Q: The target is phage antitermination protein Q from Moraxella, possibly a single domain of it: MNEYKEWGKWVRHDPDRLSAKSSWGLVMRNNVPMGYDNYRMTDERGCQIDAAVASLASYSKVCAHVFVMTYVYGWSRDKIAKEYMTELMYQNTGRKATRFDVKDRLLVAEGYVAGITNIC

The starting binder is a nanobody, numbered sequentially along its chain: QVKLQQSGGGLVQPGGSLRLSCAASESPPIILAMGWYRQAPGNQRELVATITDEGTINYADSVKGRFTISRDNAKNTVYLQMNNLEPGDTAVYYCNLLLLGPDLKVKKYWGQGTQVTVSS

Here is the predicted structure of the unmutated complex.
Amino acid sequence: MNEYKEWGKWVRHDPDRLSAKSSWGLVMRNNVPMGYDNYRMTDERGCQIDAAVASLASYSKVCAHVFVMTYVYGWSRDKIAKEYMTELMYQNTGRKATRFDVKDRLLVAEGYVAGITNIC
Amino acid sequence: QVKLQQSGGGLVQPGGSLRLSCAASESPPIILAMGWYRQAPGNQRELVATITDEGTINYADSVKGRFTISRDNAKNTVYLQMNNLEPGDTAVYYCNLLLLGPDLKVKKYWGQGTQVTVSS
């Protein structure tokens, strides 16, 4: 059972659980696809993960966005590549984004979140 | 609506320097990247320099070592320092901004353009 998928369900029960203080949080919260699937996530652990994602957004909004799109929105890597990353990638590299570009950002995001939330 | 205000162009002799600025007049919710493009008469608009939210910088080969892109995140402003200018640098320079809109669409915005003329 993937803890971050459970976190995504926890957020979908109440989009205000994406608590980031910047304009980042407002955009992402307003687009959460609300749902009521059962989940295994305490409020304490959910808040720790949320805080880690907000912290990640200070270093890389793209990595934080990919994490939320994956686990809260349930977007596939191909969908994220096509609908989110392609214009950014095209401007910076001259090529379209692929699911592997998304995978790279997701691995960074997961490592960052794990590093913060598994202390102590 | 996001508006980009450019400044800093003008006429300069070969070997001279100019600094271009581009500031967002409103706080956009999520900036993904900023950049500079240029267009000489009769040519297509071409990339000069980009800087991403992650801090990744890309330069066109024709300006490497002479131009420096930087940003001030507190002011939502991007700068282009242009040194050792050549007649071939003569163009209208456009800044641009990529942002994630409230509908999760990536949007590209352009400044009004600033004329840079390098002539003896």

A: Every structure and binding verdict here comes from computation, not measurement.

Q: The first mutant combines D53Y in CDR2 with K108A in CDR3. Asp53 and Lys108 form salt bridges with the target's Lys61 and Glu87, respectively. Is the predicted effect beneficial, detrimental or neutral?

A: Strongly detrimental, with no reliable binding pose. Both edits remove a charge pairing, so either could be responsible. The starting design remains the template for further edits.

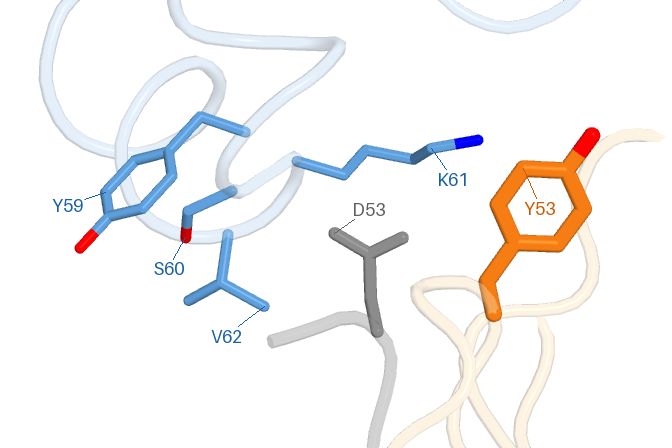
D53Y near target Ser60 and Lys61, with the old side chain gray, the new one orange and target residues blue. The close-ups each come from a single predicted structure, whose polar contacts are dashed; only those that persist from model to model count as bonds in the text.

Q: Next are P28D and I30V in CDR1, with K108R. Pro28 has no steady contact, Ile30 touches the target's Trp24, Val27 and His65, and Lys108 pairs with its Glu87. Can I order this without expecting weaker binding?

A: Yes, predicted binding improves, and this becomes the template. Asp28 hydrogen-bonds to the target's Ser23, Val30 rests against Ser23 and Trp24, and Arg108 keeps the salt bridge while reaching Gln91. The binder's Ile31 gains a backbone hydrogen bond to target Lys61. These polar contacts may outweigh those lost at binder Pro29 and Asn96, though no edit is isolated.

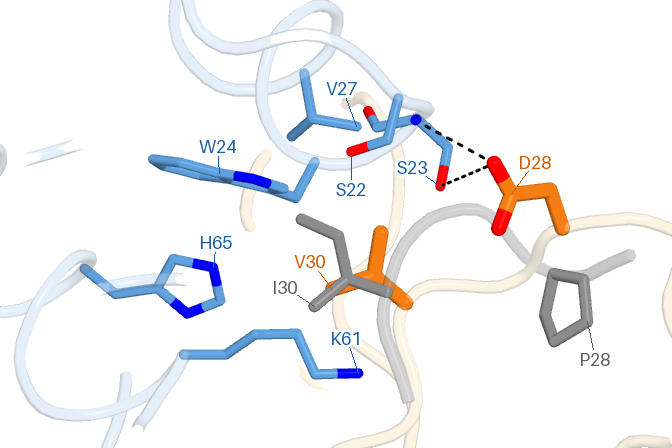
I30V and P28D near target Ser23, Trp24 and Val27.

Q: In CDR1, Leu32 lies against the target's Tyr84, and Ala33 grazes its Leu88 and Gln91. Is L32I with A33D predicted to be better, worse or the same?

A: Better, and both edits are kept. Ile32 touches Tyr84 and Leu88, and Asp33 also meets Leu88. Fuller coverage of that hydrophobic side chain may explain the gain.

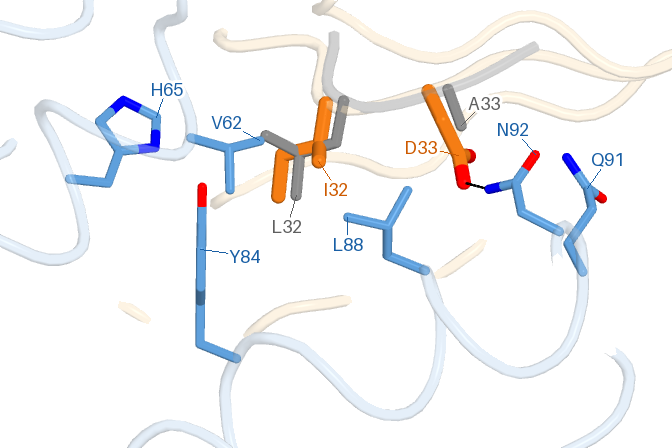
L32I and A33D near target Tyr84, Leu88 and Asn92.

Q: What label do the predictions give I57P with L98I? Ile57 in CDR2 has no steady contact, while Leu98 in CDR3 touches the target's Glu87 and Leu88.

A: Beneficial, so both join the template. Pro57 stays off the target, and Ile98 adds its Gln91, although the binder's Arg108 loses some contacts. Branched isoleucine may fit better, or proline may stiffen the backbone.

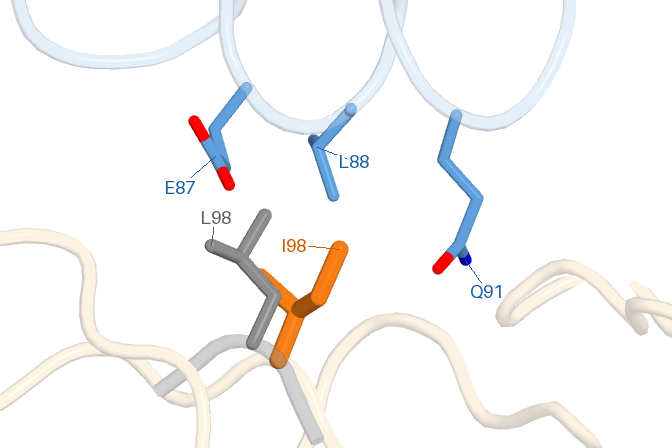
L98I beside target Glu87, Leu88 and Gln91.

Q: Could I safely order D28N, E54Y and L104D together? Asp28 and CDR2's Glu54 hydrogen-bond to the target's Ser23 and Ser60, respectively. Leu104 in CDR3 nestles against its Asn31, Tyr73 and Trp75.

A: No, predicted binding falls sharply, and the binder has no dependable placement. A carboxylate against two aromatic rings is plausibly costly, but the other edits could contribute.

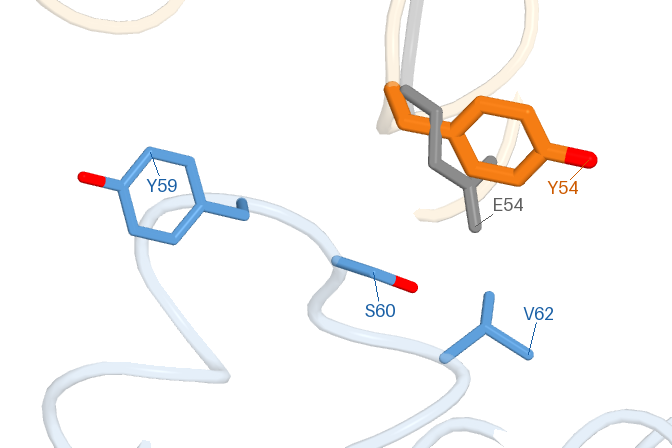
E54Y, overlaid on the earlier design's pose, near target Tyr59, Ser60 and Val62.

Q: How does R108I alone compare with the template? Arg108 has a salt bridge to the target's Glu87 and a hydrogen bond to its Gln91.

A: It is predicted to bind worse. Ile108 only brushes Glu87, and the binder's Ile98 loses touch with that residue. This single edit suggests the site favors a long, positive side chain that can donate hydrogen bonds.

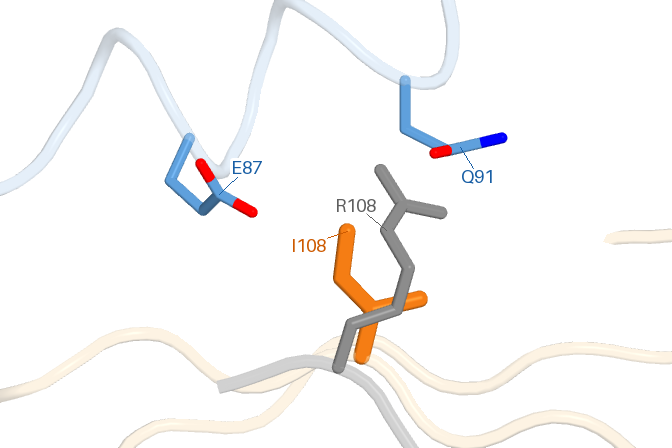
R108I beside target Glu87 and Gln91.

Q: How would you label I32E, D53E and L100F? Ile32 touches the target's Tyr84 and Leu88, Asp53 pairs with its Lys61, and CDR3's Leu100 meets its His65 and Tyr84.

A: Heavily detrimental in the prediction, which finds no convincing complex. Glu32 brings charge to a hydrophobic patch, while the other edits lengthen or enlarge contacting side chains. Any might disturb the fit.

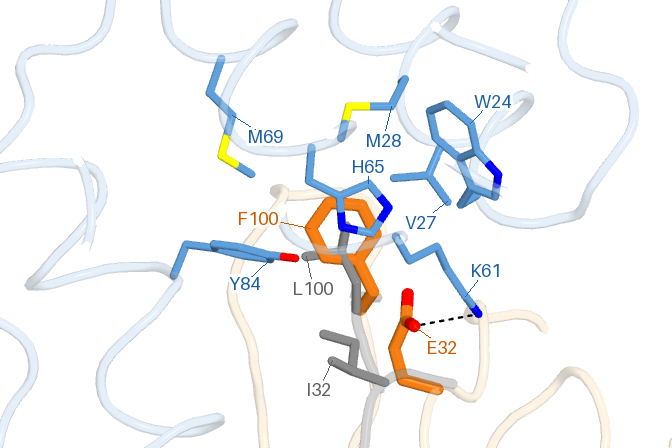
L100F and I32E near target Val27, His65 and Tyr84.

Q: Can I order P29Y with I32L without worry? Pro29 in CDR1 skims the target's Ser23, and Ile32 contacts its Tyr84 and Leu88.

A: Yes, predicted binding holds about steady, though the template stays unchanged. Tyr29 remains peripheral, and Leu32 keeps both contacts, suggesting either isomer serves. The binder's Asp28 loses most of its Ser23 contacts, so those may be dispensable.

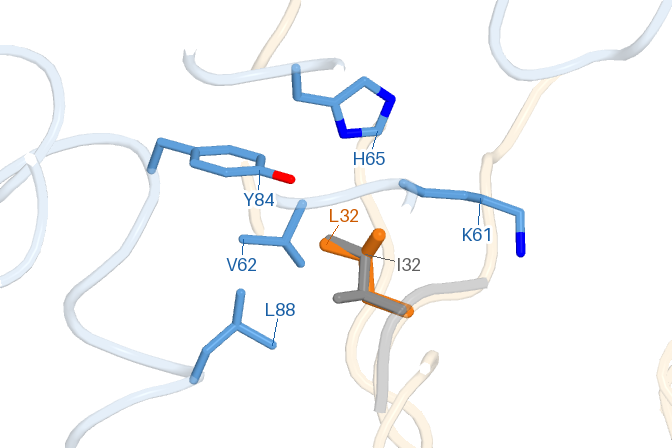
I32L near target His65, Tyr84 and Leu88.

Q: Is M34V, E54Q and L104I better, worse or the same? Met34 in CDR1 grazes the target's Gln91, Glu54 hydrogen-bonds to its Ser60, and Leu104 touches its Asn31, Tyr73 and Trp75.

A: Far worse, by prediction. Val34 stays marginal, and Ile104 keeps its neighbors and adds target Val27. Gln54 loses the hydrogen bond, however, and the binder's Ile31 and Asp53 lose a hydrogen bond and a salt bridge to Lys61. A looser hold on Ser60 and Lys61 may be the cause.

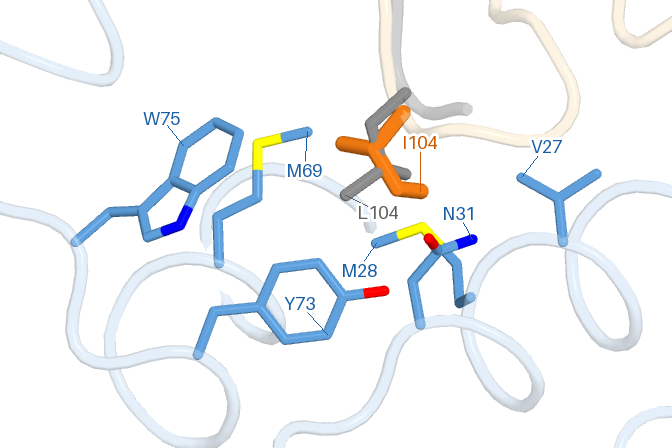
L104I among target Val27, Asn31, Tyr73 and Trp75.

Q: Asp33 now touches the target's Leu88 and hydrogen-bonds to its Asn92, while Ile98 spans its Glu87, Leu88 and Gln91. Which label suits D33Y with I98P?

A: Strongly detrimental to predicted binding. Tyr33 reaches target Val62, Leu88 and Met89 but loses the hydrogen bond, Pro98 retains only Leu88, and the binder shifts position. The bulky ring or proline's backbone constraint could be displacing it.

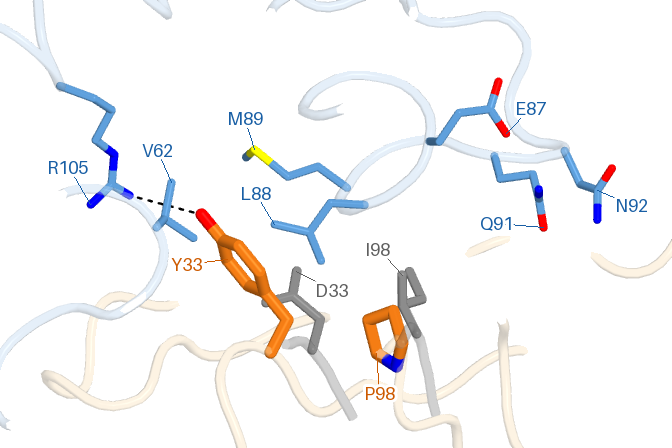
D33Y and I98P near target Val62, Leu88 and Asn92.

Q: Would N58Y with R108L be a safe order? Asn58, by CDR2, hardly meets the target's Asn92, and Arg108 bonds with its Glu87 and Gln91.

A: No, binding is expected to drop. Tyr58 adds little, and the binder's Asp33 loses its contacts. Leu108 touches Glu87 but cannot pair with its charge, a likely cost given R108I.

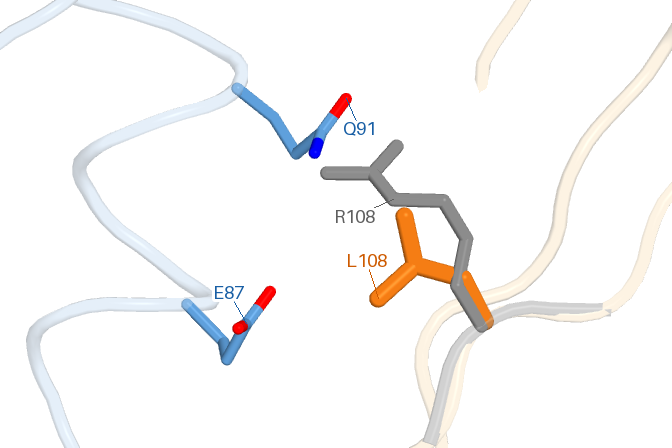
R108L beside target Glu87 and Gln91.

Q: Where does P29G, I32T and L104I stand against the template? Pro29 skims the target's Ser23, Ile32 covers its Tyr84 and Leu88, and Leu104 meets its Asn31, Tyr73 and Trp75.

A: Far worse, with no trustworthy pose predicted. Glycine may loosen CDR1, and threonine offers less hydrophobic surface. L104I also appeared in an earlier poor mutant, so it remains a suspect.

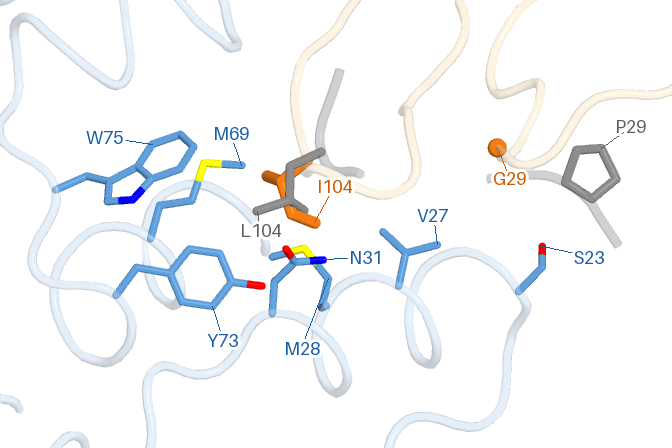
L104I and P29G near target Ser23, Tyr73 and Trp75.

Q: Beneficial, detrimental or neutral for V30M with D53A? Val30 touches the target's Ser23, Trp24 and Val27, while Asp53 has a hydrogen bond and a salt bridge to its Lys61.

A: Severely detrimental in the model. Met30 keeps Trp24 and Val27, but Ala53 makes no lasting contact, and the binder's Asp28 loses most of its hold on Ser23. Losing the Lys61 pairing is a plausible cause, though methionine may also disturb CDR1.

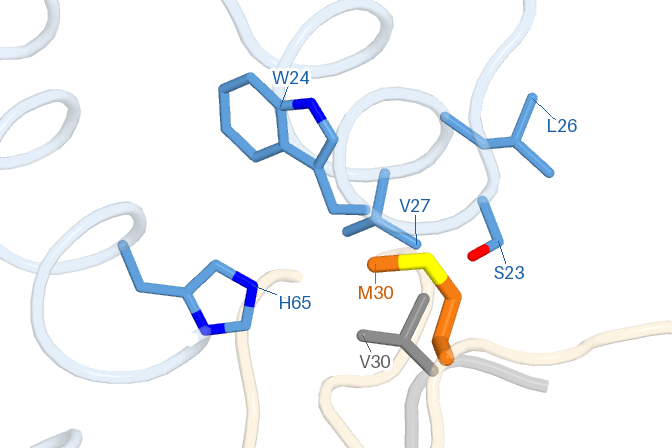
V30M near target Ser23, Trp24 and Val27.

Q: Can I order I32R with M34S and expect to keep binding? Ile32 rests on the target's Tyr84 and Leu88, and Met34 just reaches its Gln91.

A: No, predicted binding drops steeply, without a settled pose. Arginine probably suits the hydrophobic patch poorly, and serine might weaken the nanobody's own packing.

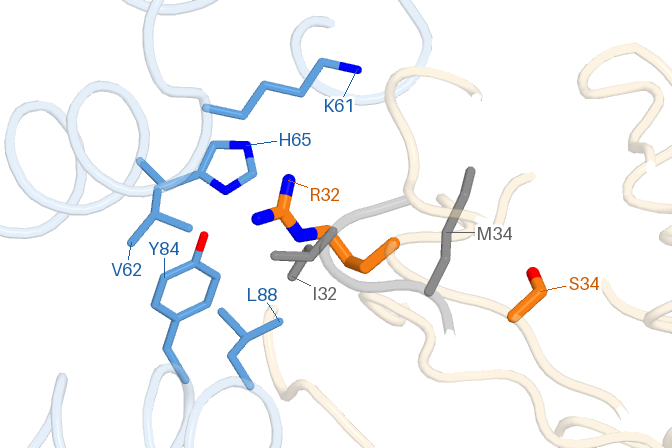
I32R and M34S near target Lys61, Tyr84 and Leu88.

Q: Is L100F with R108Y better, worse or the same? Leu100 contacts the target's His65 and Tyr84, and Arg108 bonds with its Glu87 and Gln91.

A: Much worse, as modelled. Phe100 adds target Val27 and Met69, and Tyr108 hydrogen-bonds to the backbone of Glu87, but the salt bridge and several CDR1 contacts disappear. The extra hydrophobic contact apparently cannot compensate, and the larger ring may itself nudge CDR1.

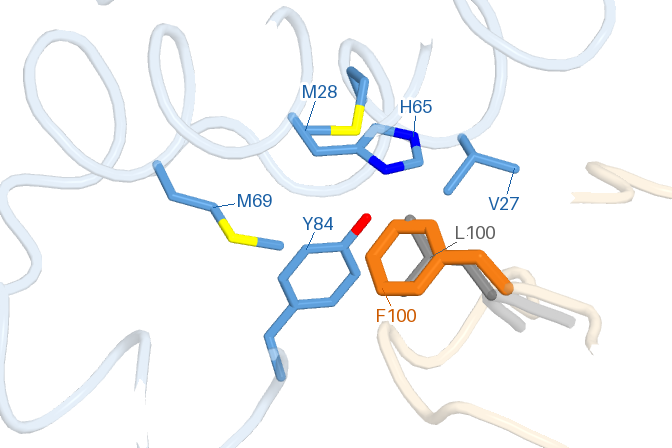
L100F among target Val27, His65, Met69 and Tyr84.

Q: Which label fits D28P, D33Q and R108D? The original residues bond with the target's Ser23, Asn92, and Glu87 and Gln91, respectively.

A: Strongly detrimental, the prediction says. Pro28 loses contact, Gln33 preserves the Leu88 and Asn92 interactions, and Asp108 puts a negative charge beside Glu87. That repulsion probably contributes.

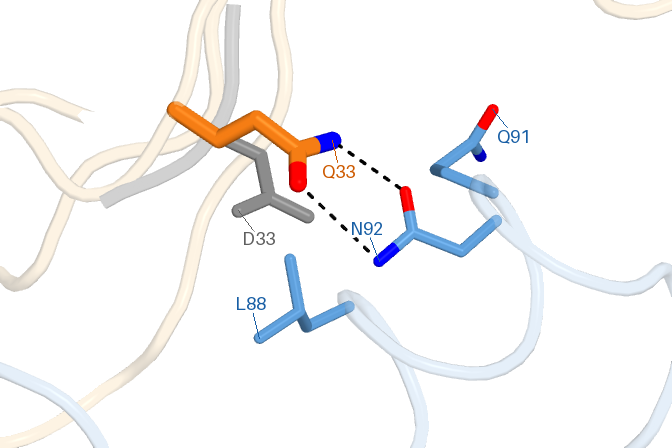
D33Q beside target Leu88, Gln91 and Asn92.

Q: Is it safe to order D53N, L100F and R108G? Asp53 and Arg108 pair with the target's Lys61 and Glu87, and Leu100 touches its His65 and Tyr84.

A: No, a large loss is predicted, and no credible pose emerges. As in the first mutant, both charge pairings are removed, which may suffice whatever phenylalanine does.

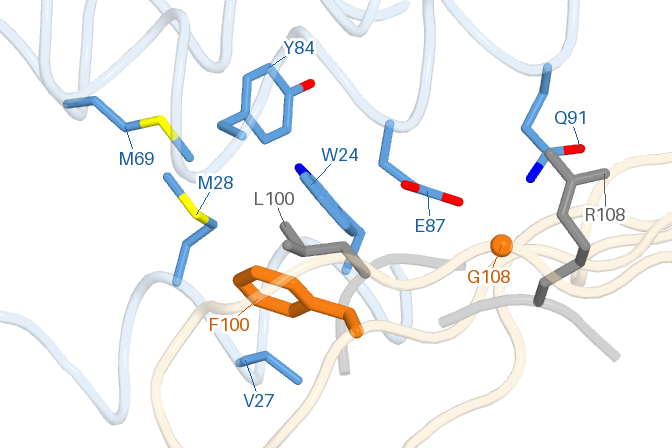
L100F and R108G near target Val27, Tyr84 and Glu87.

Q: Leu99 in CDR3 has no steady target contact. Is L99V better, worse or the same?

A: Better in the prediction, so it is kept. Val99 also stays clear of the target, so contacts do not explain the gain. Its branched side chain might steady the backbone between binder Ile98 and Leu100.

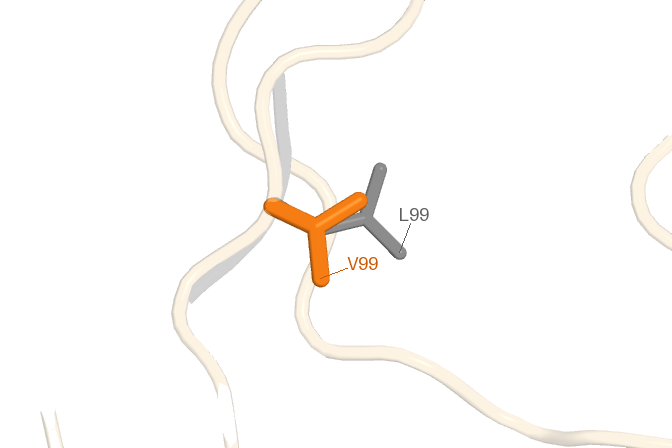
L99V, with no target residue close enough to be drawn.

Q: Which design comes out best overall?

A: That one, carrying P28D, I30V, L32I, A33D, I57P, L98I, L99V and K108R. It has a confidently modelled interface and is predicted to bind far better than the start: QVKLQQSGGGLVQPGGSLRLSCAASESDPVIIDMGWYRQAPGNQRELVATITDEGTPNYADSVKGRFTISRDNAKNTVYLQMNNLEPGDTAVYYCNLIVLGPDLKVKRYWGQGTQVTVSS

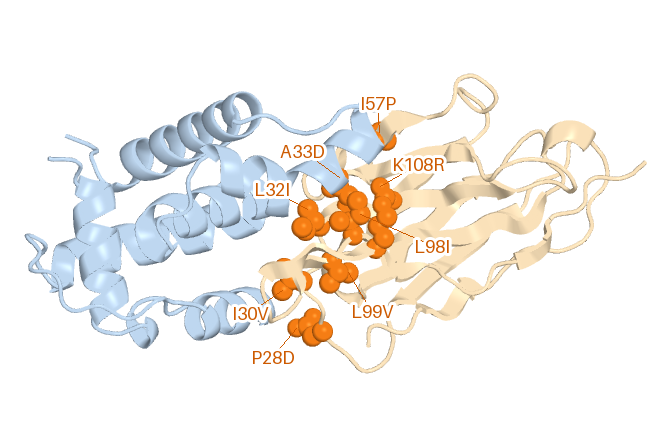
The whole final complex, with the target pale blue, the binder pale orange and side chains that differ from the start as orange spheres.

Q: What does this target want from a binder?

A: The predictions favor medium-sized aliphatic side chains on its hydrophobic patches. Binder Val30 meets target Trp24, isoleucine or leucine at 32 covers Tyr84 and Leu88, and Ile98 also meets Leu88. Leu100 lies against target His65 and Tyr84, Val106 against Tyr84, and Leu104 against Tyr73 and Trp75.

Around these, they favor matched polar partners, most clearly binder Arg108 facing target Glu87 and Gln91. Binder Asp53 hydrogen-bonds to the backbone of target Lys61, although their salt bridge is absent from the final model. Binder Glu54 bonds to target Ser60, Asp33 and Thr50 to Asn92, and Asp28, perhaps less critically, to Ser23. Away from the interface, valine is preferred to leucine at 99.

The predictions argue against losing the positive charge at binder position 108. They also discourage replacing Asp53, Glu54 or Leu104, putting polar or charged residues at 32, and using proline at 98 or phenylalanine at 100, though those warnings all rest on combined edits.